User: The target is a thioredoxin-like fold domain-containing protein from the Terrabacteria group.

Target sequence: MNIKLVQKIKLDGNSCRKSAKVLNELKELNLLDKIDEIIAADERQQSDSKGFDLAKKYNVSSAPFFIVEKEGTTKIYTAYYRFMKDVFNIIVSEEDEISEMMAQNPELDYI

Starting nanobody, numbered sequentially: EVQLVESGGGLVQPGGSLRLSCAASGFTISDYSLSWVRQAPGKGLEWIGRIADDGDTDYNPSLKSLVTISRDNSKNTLYLQMNSLRAEDTATYYCARTIKIYFSTSEPSDILIVYWGQGTTVTVSS

Predicted starting complex, target first:
């Protein structure tokens, strides 16, 4: 199984708020190195950014997102709670799931 | 506590072969991708290759013909077989849990090392 995380890097060189939150939570859960590749959708290098190329390839309009490749199958996760449940069998609370869905702001996280 | 302990380094003649070992504790090696990396004196880190949780391997293309990564899950141990060694292969060799980081389609990935050992030194000299 190969797991790619595509994160958005803003013009100031920092991860966007949602990408940074996901990375920190994975680190606190000791799951960060279950991610094989971290790939930048970097606003500073939009024409030469692997993350923007992958977002275009998979028709994804927001970051962060996950690409999971297993047994010849590719699955895309744009929701952190679904990724955690499906991939790690870690159940997030319904409140956390609803909060994440309601807190999404396309203009802040849009690629 | 996660620990990685490399061994098997030493002096070897050009053209020779060497097998390095990495004993892991505090985690099960078949649950993670594990890498070998090296650092020649005065140089940066060079990724050699990795073995995925399912046993698939991939290698640095410049080293692919010279190295083989394997593991023994019953001993929780990772191996690096090196053949046809050259003076430029003189380095400290580390096993590690790593993440590849990509910024650009035209540049090589960077490597983030999450855990690594103390290293084992290989010297190739006549």
């Amino acid at each position: 199984m190969n797991i790619k995380l595509v994160q958005k890097i803003k013009l100031d060189g920092n991860s966007c708020r949602k990408s940074a939150k996901v990375l920190n939570e994975l680190k606190e859960l000791n799951l960060l190195d279950k991610i094989d590749e971290i790939i930048a959708a970097d606003e500073r290098q939009q024409s030469d950014s692997k993350g923007f190329d992958l977002a275009k390839k998979y028709n994804v309009s927001s970051a962060p997102f996950f690409i999971v490749e297993k047994e010849g199958t590719t699955k895309i996760y744009t929701a952190y709670y679904r990724f955690m449940k499906d991939v790690f069998n870690i159940i997030v609370s319904e409140e956390d799931e609803i909060s994440e869905m309601m807190a999404q702001n396309p203009e802040l996280d849009y690629i | 506590e996660v620990q990685l302990v490399e061994s098997g380094g030493g002096l070897v003649q050009p053209g020779g072969s060497l097998r390095l070992s990495c004993a892991a504790s505090g985690f099960t090696i078949s649950d993670y991708s594990l890498s070998w990396v090296r650092q020649a004196p005065g140089k940066g880190l060079e990724w050699i290759g990795r073995i995925a949780d399912d046993g698939d391997t991939d290698y640095n293309p410049s080293l692919k013909s010279l190295v083989t990564i394997s593991r023994d899950n019953s001993k929780n141990t990772l191996y690096l077989q090196m053949n046809s060694l050259r003076a430029e292969d003189t380095a400290t060799y580390y096993c590690a849990r790593t993440i590849k980081i990509y910024f650009s389609t035209s540049e090589p990935s960077d490597i983030l090392i999450v855990y690594w050992g103390q290293g084992t030194t290989v010297t190739v000299s006549s």

Reply: The structures and the direction of every binding change are computed predictions, unconfirmed by measurement.

User: What does serine in place of the binder's Asp53 do?

Reply: Asp53, in CDR2, hydrogen-bonds to the backbone of target Met1. The design is predicted to bind better and becomes the template, the base for further replacements. Serine keeps that bond and adds two to target Asp36, probably helped by the removal of a negative charge beside that acid.

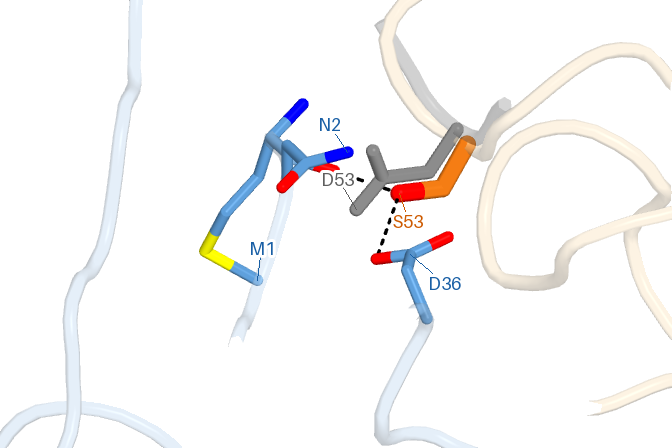
Serine (orange) in place of Asp53 (gray) is shown with target Met1, Asn2 and Asp36 (blue). Only one of the repeated predictions is pictured each time, with dashes for its possible hydrogen bonds; the text goes by what most predictions agree on, which may be fewer bonds.

User: And proline in place of Ile99, with arginine in place of Tyr115?

Reply: In CDR3, Ile99 rests against target Leu32, Asp33, Glu37 and Ile38, while Tyr115 grazes Asp33. Computed binding goes down sharply, so the template stays. No reliable pose emerges. Proline may distort the loop, but either replacement could be responsible.

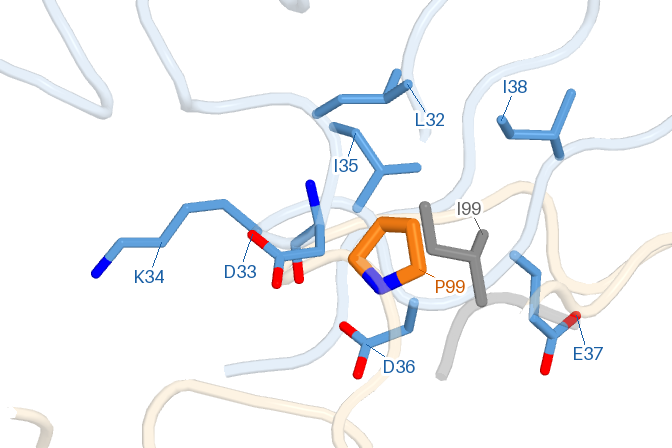
Proline in place of Ile99 is overlaid on the template's pose, beside target Leu32 through Ile38.

User: What about tryptophan in place of Lys100 and glutamine in place of Ile101?

Reply: Lys100 pairs its backbone with target Asp36 and Ile38, and Ile101 brushes Ile38. This is a far poorer predicted binder. Its placement is uncertain, so contacts cannot explain the loss or separate the replacements.

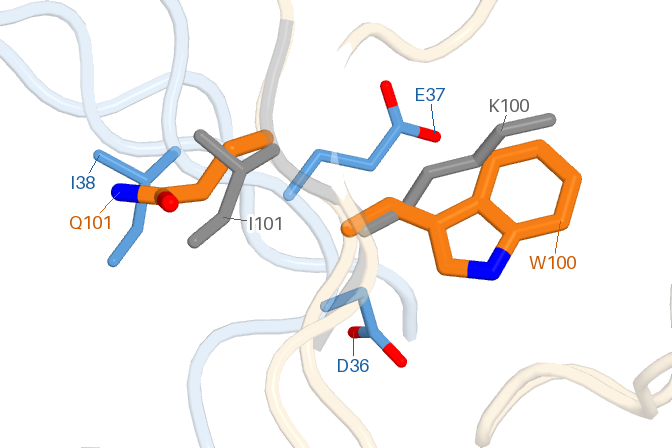
Tryptophan and glutamine in place of Lys100 and Ile101 appear with target Asp36, Glu37 and Ile38.

User: Serine in place of Asp54, with arginine in place of Thr105?

Reply: Asp54 lies against target Asn2, and Thr105 shares a backbone hydrogen bond with target Asp48. Computed binding is about level, and the template stays. Serine grazes target Met1, while arginine keeps the backbone bond and adds salt bridges to target Asp48 and Asp53. The cost of immobilizing a long side chain may offset these.

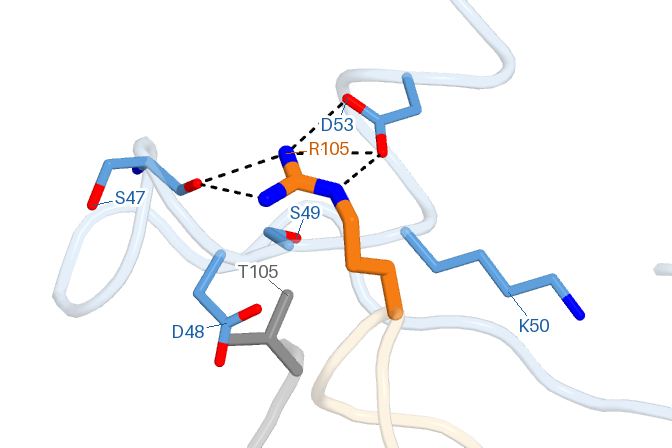
Arginine in place of Thr105 is shown with target Ser47, Asp48, Lys50 and Asp53.

User: How about tyrosine in place of Ser53?

Reply: Ser53 hydrogen-bonds to target Met1 and Asp36. The replacement is predicted to impair binding. Tyrosine leans on Met1 but makes none of those bonds, suggesting that the ring is too bulky here.

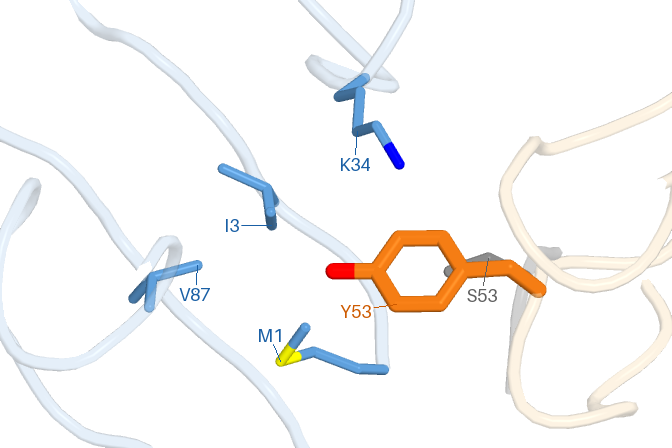
Tyrosine in place of Ser53 appears with target Met1, Ile3, Lys34 and Val87.

User: Glycine in place of Asp54, with histidine in place of Tyr102?

Reply: Asp54 touches target Asn2. Tyr102 lies against target Glu37, Ile39 and Lys50, pairing its backbone with Ile38 and Ala40. Computed binding goes up, making this the template. Histidine keeps those contacts and adds a hydrogen bond to Glu37, while glycine skims target Met1. Either the new bond or the lost negative charge could help.

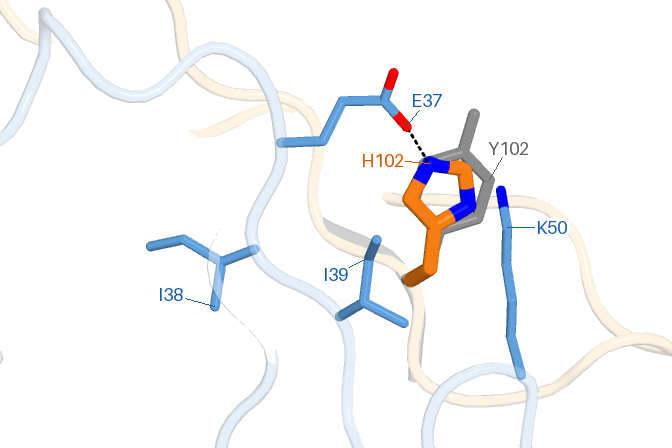
Histidine in place of Tyr102 is shown with target Glu37, Ile38, Ile39 and Lys50.

User: And serine in place of His102?

Reply: His102 hydrogen-bonds to target Glu37 and touches Ile39 and Lys50. The design is predicted to bind far better and becomes the template. Serine retains the Glu37 bond and backbone pairing, while binder Ile101 and Phe103 settle against target Ile38 and Ala40. A smaller side chain probably lets the loop sit closer.

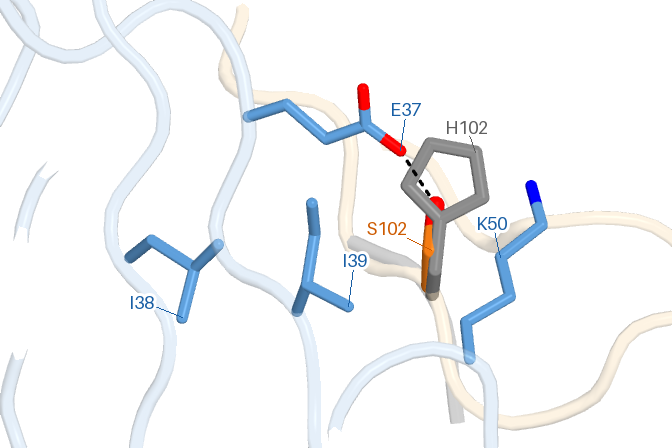
Serine in place of His102 appears with target Glu37, Ile38, Ile39 and Lys50.

User: What does arginine in place of the binder's Ser33 do?

Reply: Ser33, in CDR1, lightly touches target Asp36. By the model, this design is much less likely to bind. Arginine forms no salt bridge, and binder Ser53 loses its bonds to target Met1 and Asp36, perhaps through crowding.

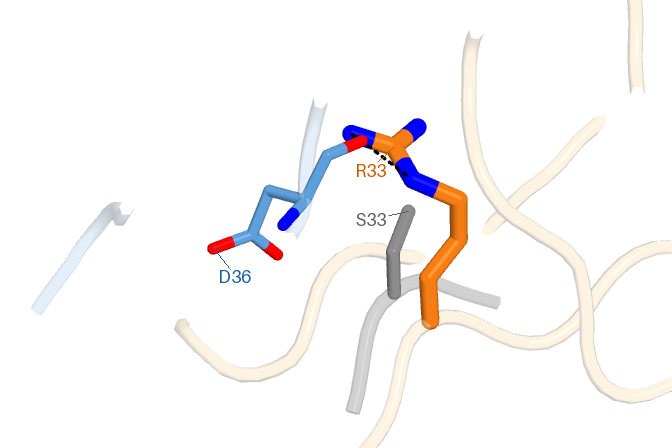
Arginine in place of Ser33 is shown with target Asp36.

User: Asparagine in place of Asp56?

Reply: Asp56, in CDR2, just reaches target Asn2. Predicted binding is essentially unchanged, and the template stays. Asparagine has no lasting contact, suggesting a peripheral position.

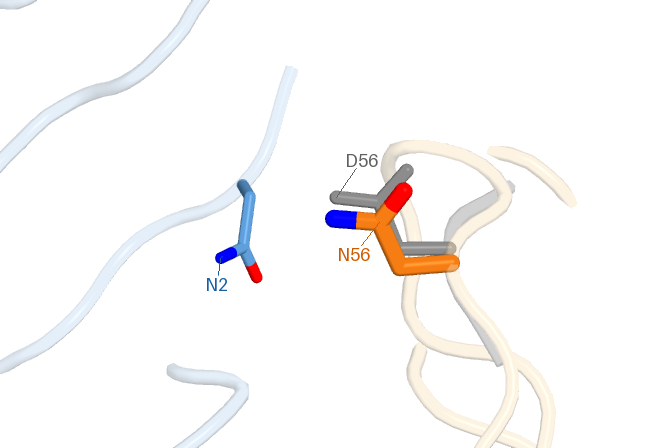
Asparagine in place of Asp56 appears with target Asn2.

User: What about tyrosines in place of both Phe103 and Ser104?

Reply: Phe103 rests on target Ala40 and bonds backbone to backbone with Lys50; Ser104 skims target Gln45, Asp48 and Lys50. The pair is predicted to improve binding and joins the template. Tyr103 keeps the same contacts, while Tyr104 hydrogen-bonds to target Asp42 and lies across Asp42, Gln45 and Asp48. That points to Tyr104, though this design does not isolate it.

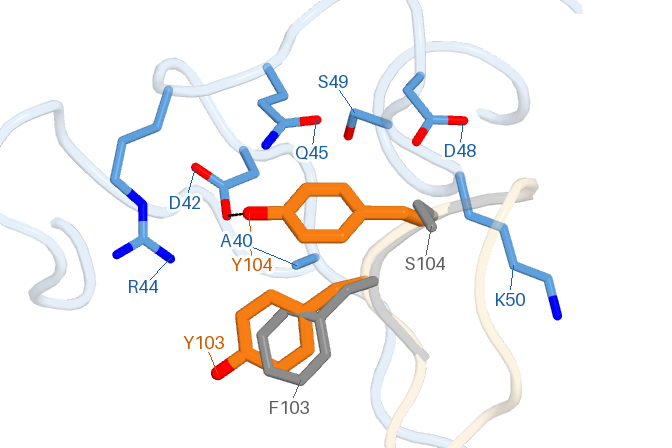
Tyrosines in place of Phe103 and Ser104 are shown with target Ala40, Asp42, Gln45, Asp48 and Lys50.

User: Glutamine in place of Tyr32?

Reply: Tyr32, in CDR1, presses against target Asp33 and Lys34. Computed binding goes down steeply. Glutamine hardly reaches either, so the ring's broad surface probably matters.

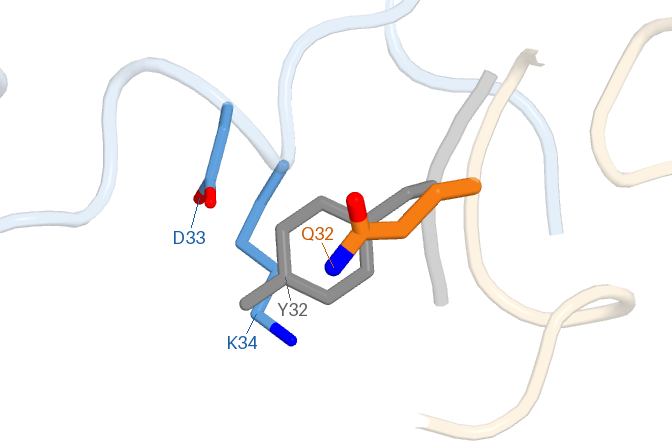
Glutamine in place of Tyr32 appears with target Asp33 and Lys34.

User: Arginine in place of Lys100, with glycine in place of Tyr104?

Reply: Lys100 pairs with the target backbone and touches Glu37; Tyr104 covers target Asp42, Gln45 and Asp48. The design is predicted to bind worse. Arginine preserves those lysine contacts, but glycine loses the ring's, and its neighbors loosen. Glycine is the likelier cause.

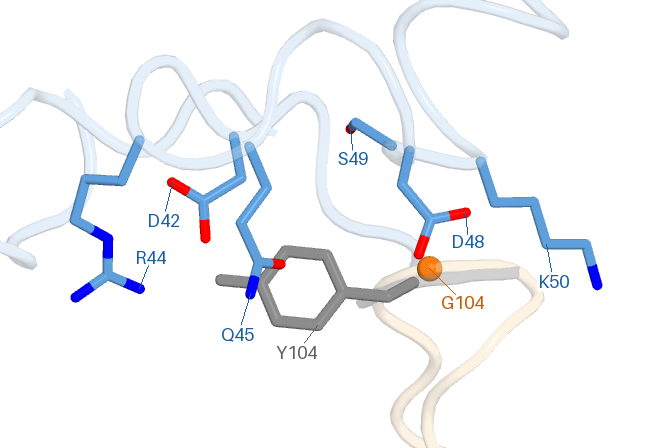
Glycine in place of Tyr104 is shown with target Asp42, Gln45 and Asp48.

User: And asparagine in place of Tyr104, on its own?

Reply: Tyr104 bonds to target Asp42 and covers the adjoining loop. This is a poorer predicted binder. Asparagine hydrogen-bonds to target Gln45 and touches Asp48 but misses Asp42, apparently too short to span the patch.

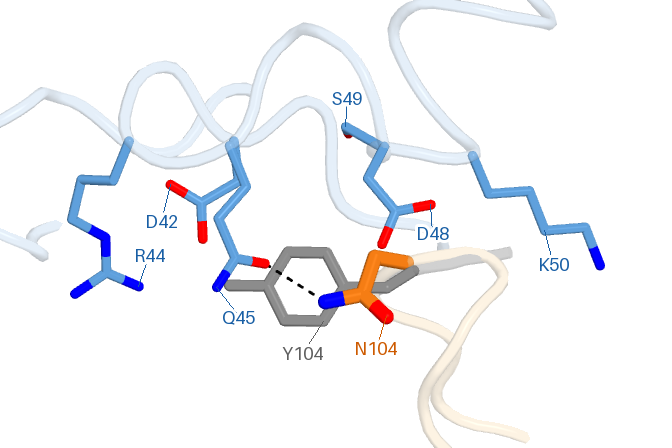
Asparagine in place of Tyr104 appears with target Asp42, Gln45 and Asp48.

User: Threonine in place of Ser53, with asparagine in place of Gly54?

Reply: Ser53 bonds to target Met1 and Asp36, and Gly54 grazes Met1. Computed binding goes down. Threonine keeps the bonds and presses on Asp36, while asparagine brushes target Met1 and Asn2. These contacts do not explain the decline.

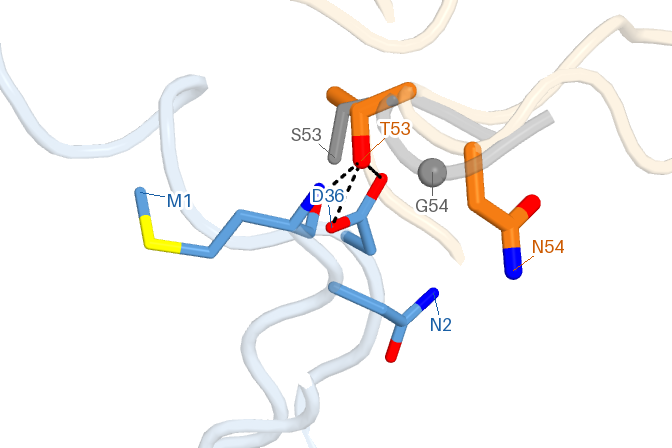
Threonine and asparagine in place of Ser53 and Gly54 are shown with target Met1, Asn2 and Asp36.

User: How about lysine in place of Ser106?

Reply: Ser106 hydrogen-bonds to target Asp48 through backbone and side chain. The design is predicted to bind about as well, so the template stays. Lysine finds no stable partner, which suggests those bonds are dispensable.

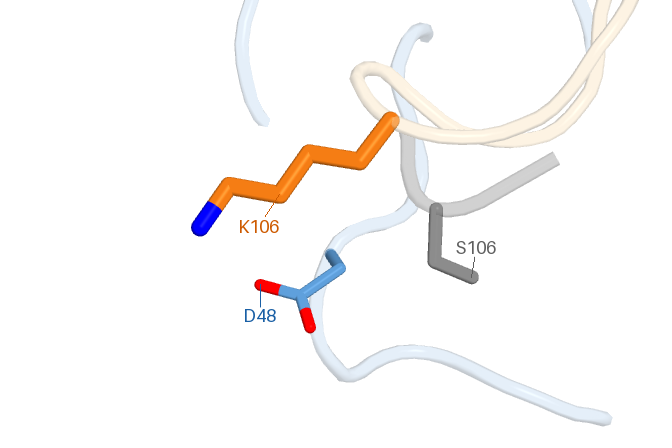
Lysine in place of Ser106 appears with target Asp48.

User: Tyrosine in place of Lys100?

Reply: Lys100 runs along target Asp36, Glu37 and Ile38, near the like charge of target Lys50. The replacement is predicted to impair binding greatly. Tyrosine keeps the backbone pairing and Glu37 contact, but binder Tyr104 loses its hold on target Asp42. The ring may shift the loop, or this acidic stretch may prefer a positive charge.

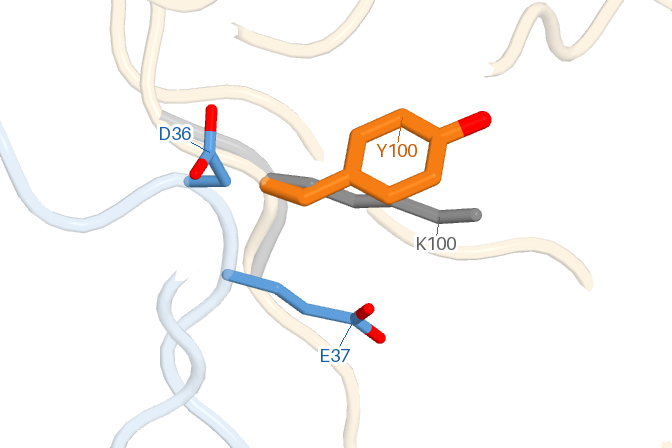
Tyrosine in place of Lys100 is shown with target Asp36 and Glu37.

User: What does aspartate in place of Tyr104 do?

Reply: Tyr104 spans target Asp42, Gln45 and Asp48. The design is far less likely to bind, by the model. Aspartate makes only glancing contact, and binder Thr105 and Ser106 lose bonds to Asp48. Repulsion from the target's acids probably compounds the loss of the ring.

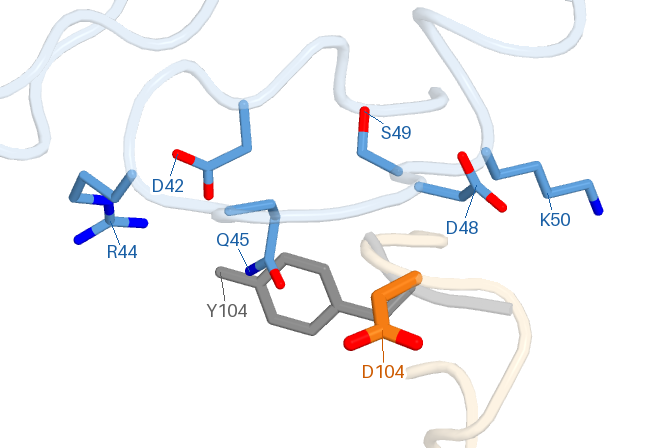
Aspartate in place of Tyr104 appears with target Asp42, Gln45 and Asp48.

User: Threonine in place of Ser53, with glycine in place of Tyr104?

Reply: Ser53 bonds to target Met1 and Asp36, and Tyr104 to target Asp42. This design is predicted to bind much worse. Threonine retains serine's bonds, whereas glycine gives up the ring's contacts and binder Tyr103 slips off target Ala40. Glycine probably does harm, though threonine may contribute.

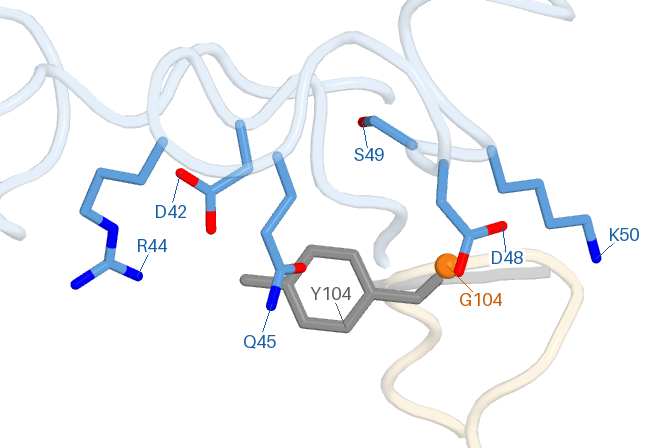
Glycine in place of Tyr104 is drawn beside target Asp42, Gln45 and Asp48.

User: And glutamine in place of the binder's Arg50, with arginine in place of Ser106?

Reply: Arg50, in CDR2, brushes target Asp36, and Ser106 bonds to target Asp48. Computed binding goes down. Glutamine has no lasting contact, Arg106 only grazes Asp48, and binder Tyr104 lets go of target Asp42. That loss may matter, but it cannot be assigned to either replacement.

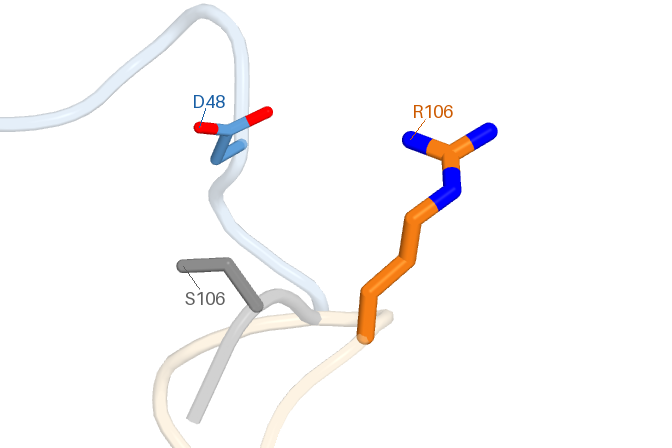
Arginine in place of Ser106 is shown with target Asp48.

User: Which design comes out best overall?

Reply: The template carrying Ser53, Gly54, Ser102, Tyr103 and Tyr104, which is predicted to bind far better than the start.

Its sequence: EVQLVESGGGLVQPGGSLRLSCAASGFTISDYSLSWVRQAPGKGLEWIGRIASGGDTDYNPSLKSLVTISRDNSKNTLYLQMNSLRAEDTATYYCARTIKISYYTSEPSDILIVYWGQGTTVTVSS

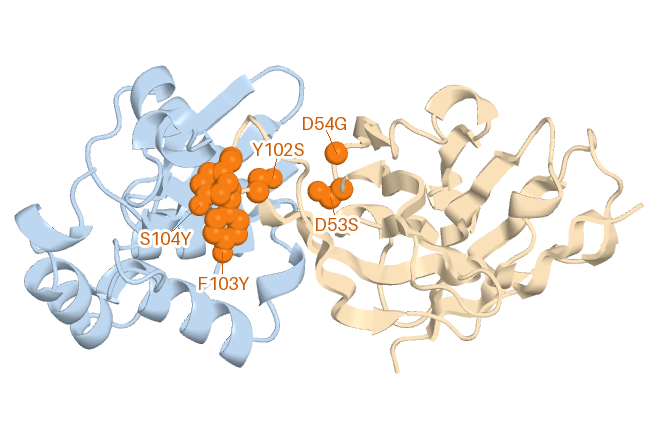
The whole complex shows the target in pale blue and the binder in pale orange, with side chains that differ from the start as orange spheres.

User: So what does this target want from a binder?

Reply: The predictions favor a CDR3 whose backbone at positions 100 and 102 pairs with target Asp36, Ile38 and Ala40. Along that stretch, they favor hydrophobic Ile99 and Ile101, lysine over tyrosine at 100, a small hydrogen-bonding serine at 102 and an aromatic ring at 103. Tyrosine at 104 spans target Asp42, Gln45 and Asp48, with binder Thr105 also holding Asp48.

Around target Asp33 and Lys34, the modelled interface uses the ring of binder Tyr32 and salt bridges from binder Arg97 and Asp31. Near target Met1 and Asp36, small binder residues fare best: serines at 33 and 53, alongside glycine at 54.

The predictions argue against bulk at binder positions 33 and 53, acids at 53 and 104, and losing the ring at 32 or 104. Proline at 99 and tryptophan at 100 are suspect, though each appears only alongside another replacement. Although the site is acidic, none of the designs that introduce an extra lysine or arginine improves computed binding, so fit appears to matter more than added positive charge.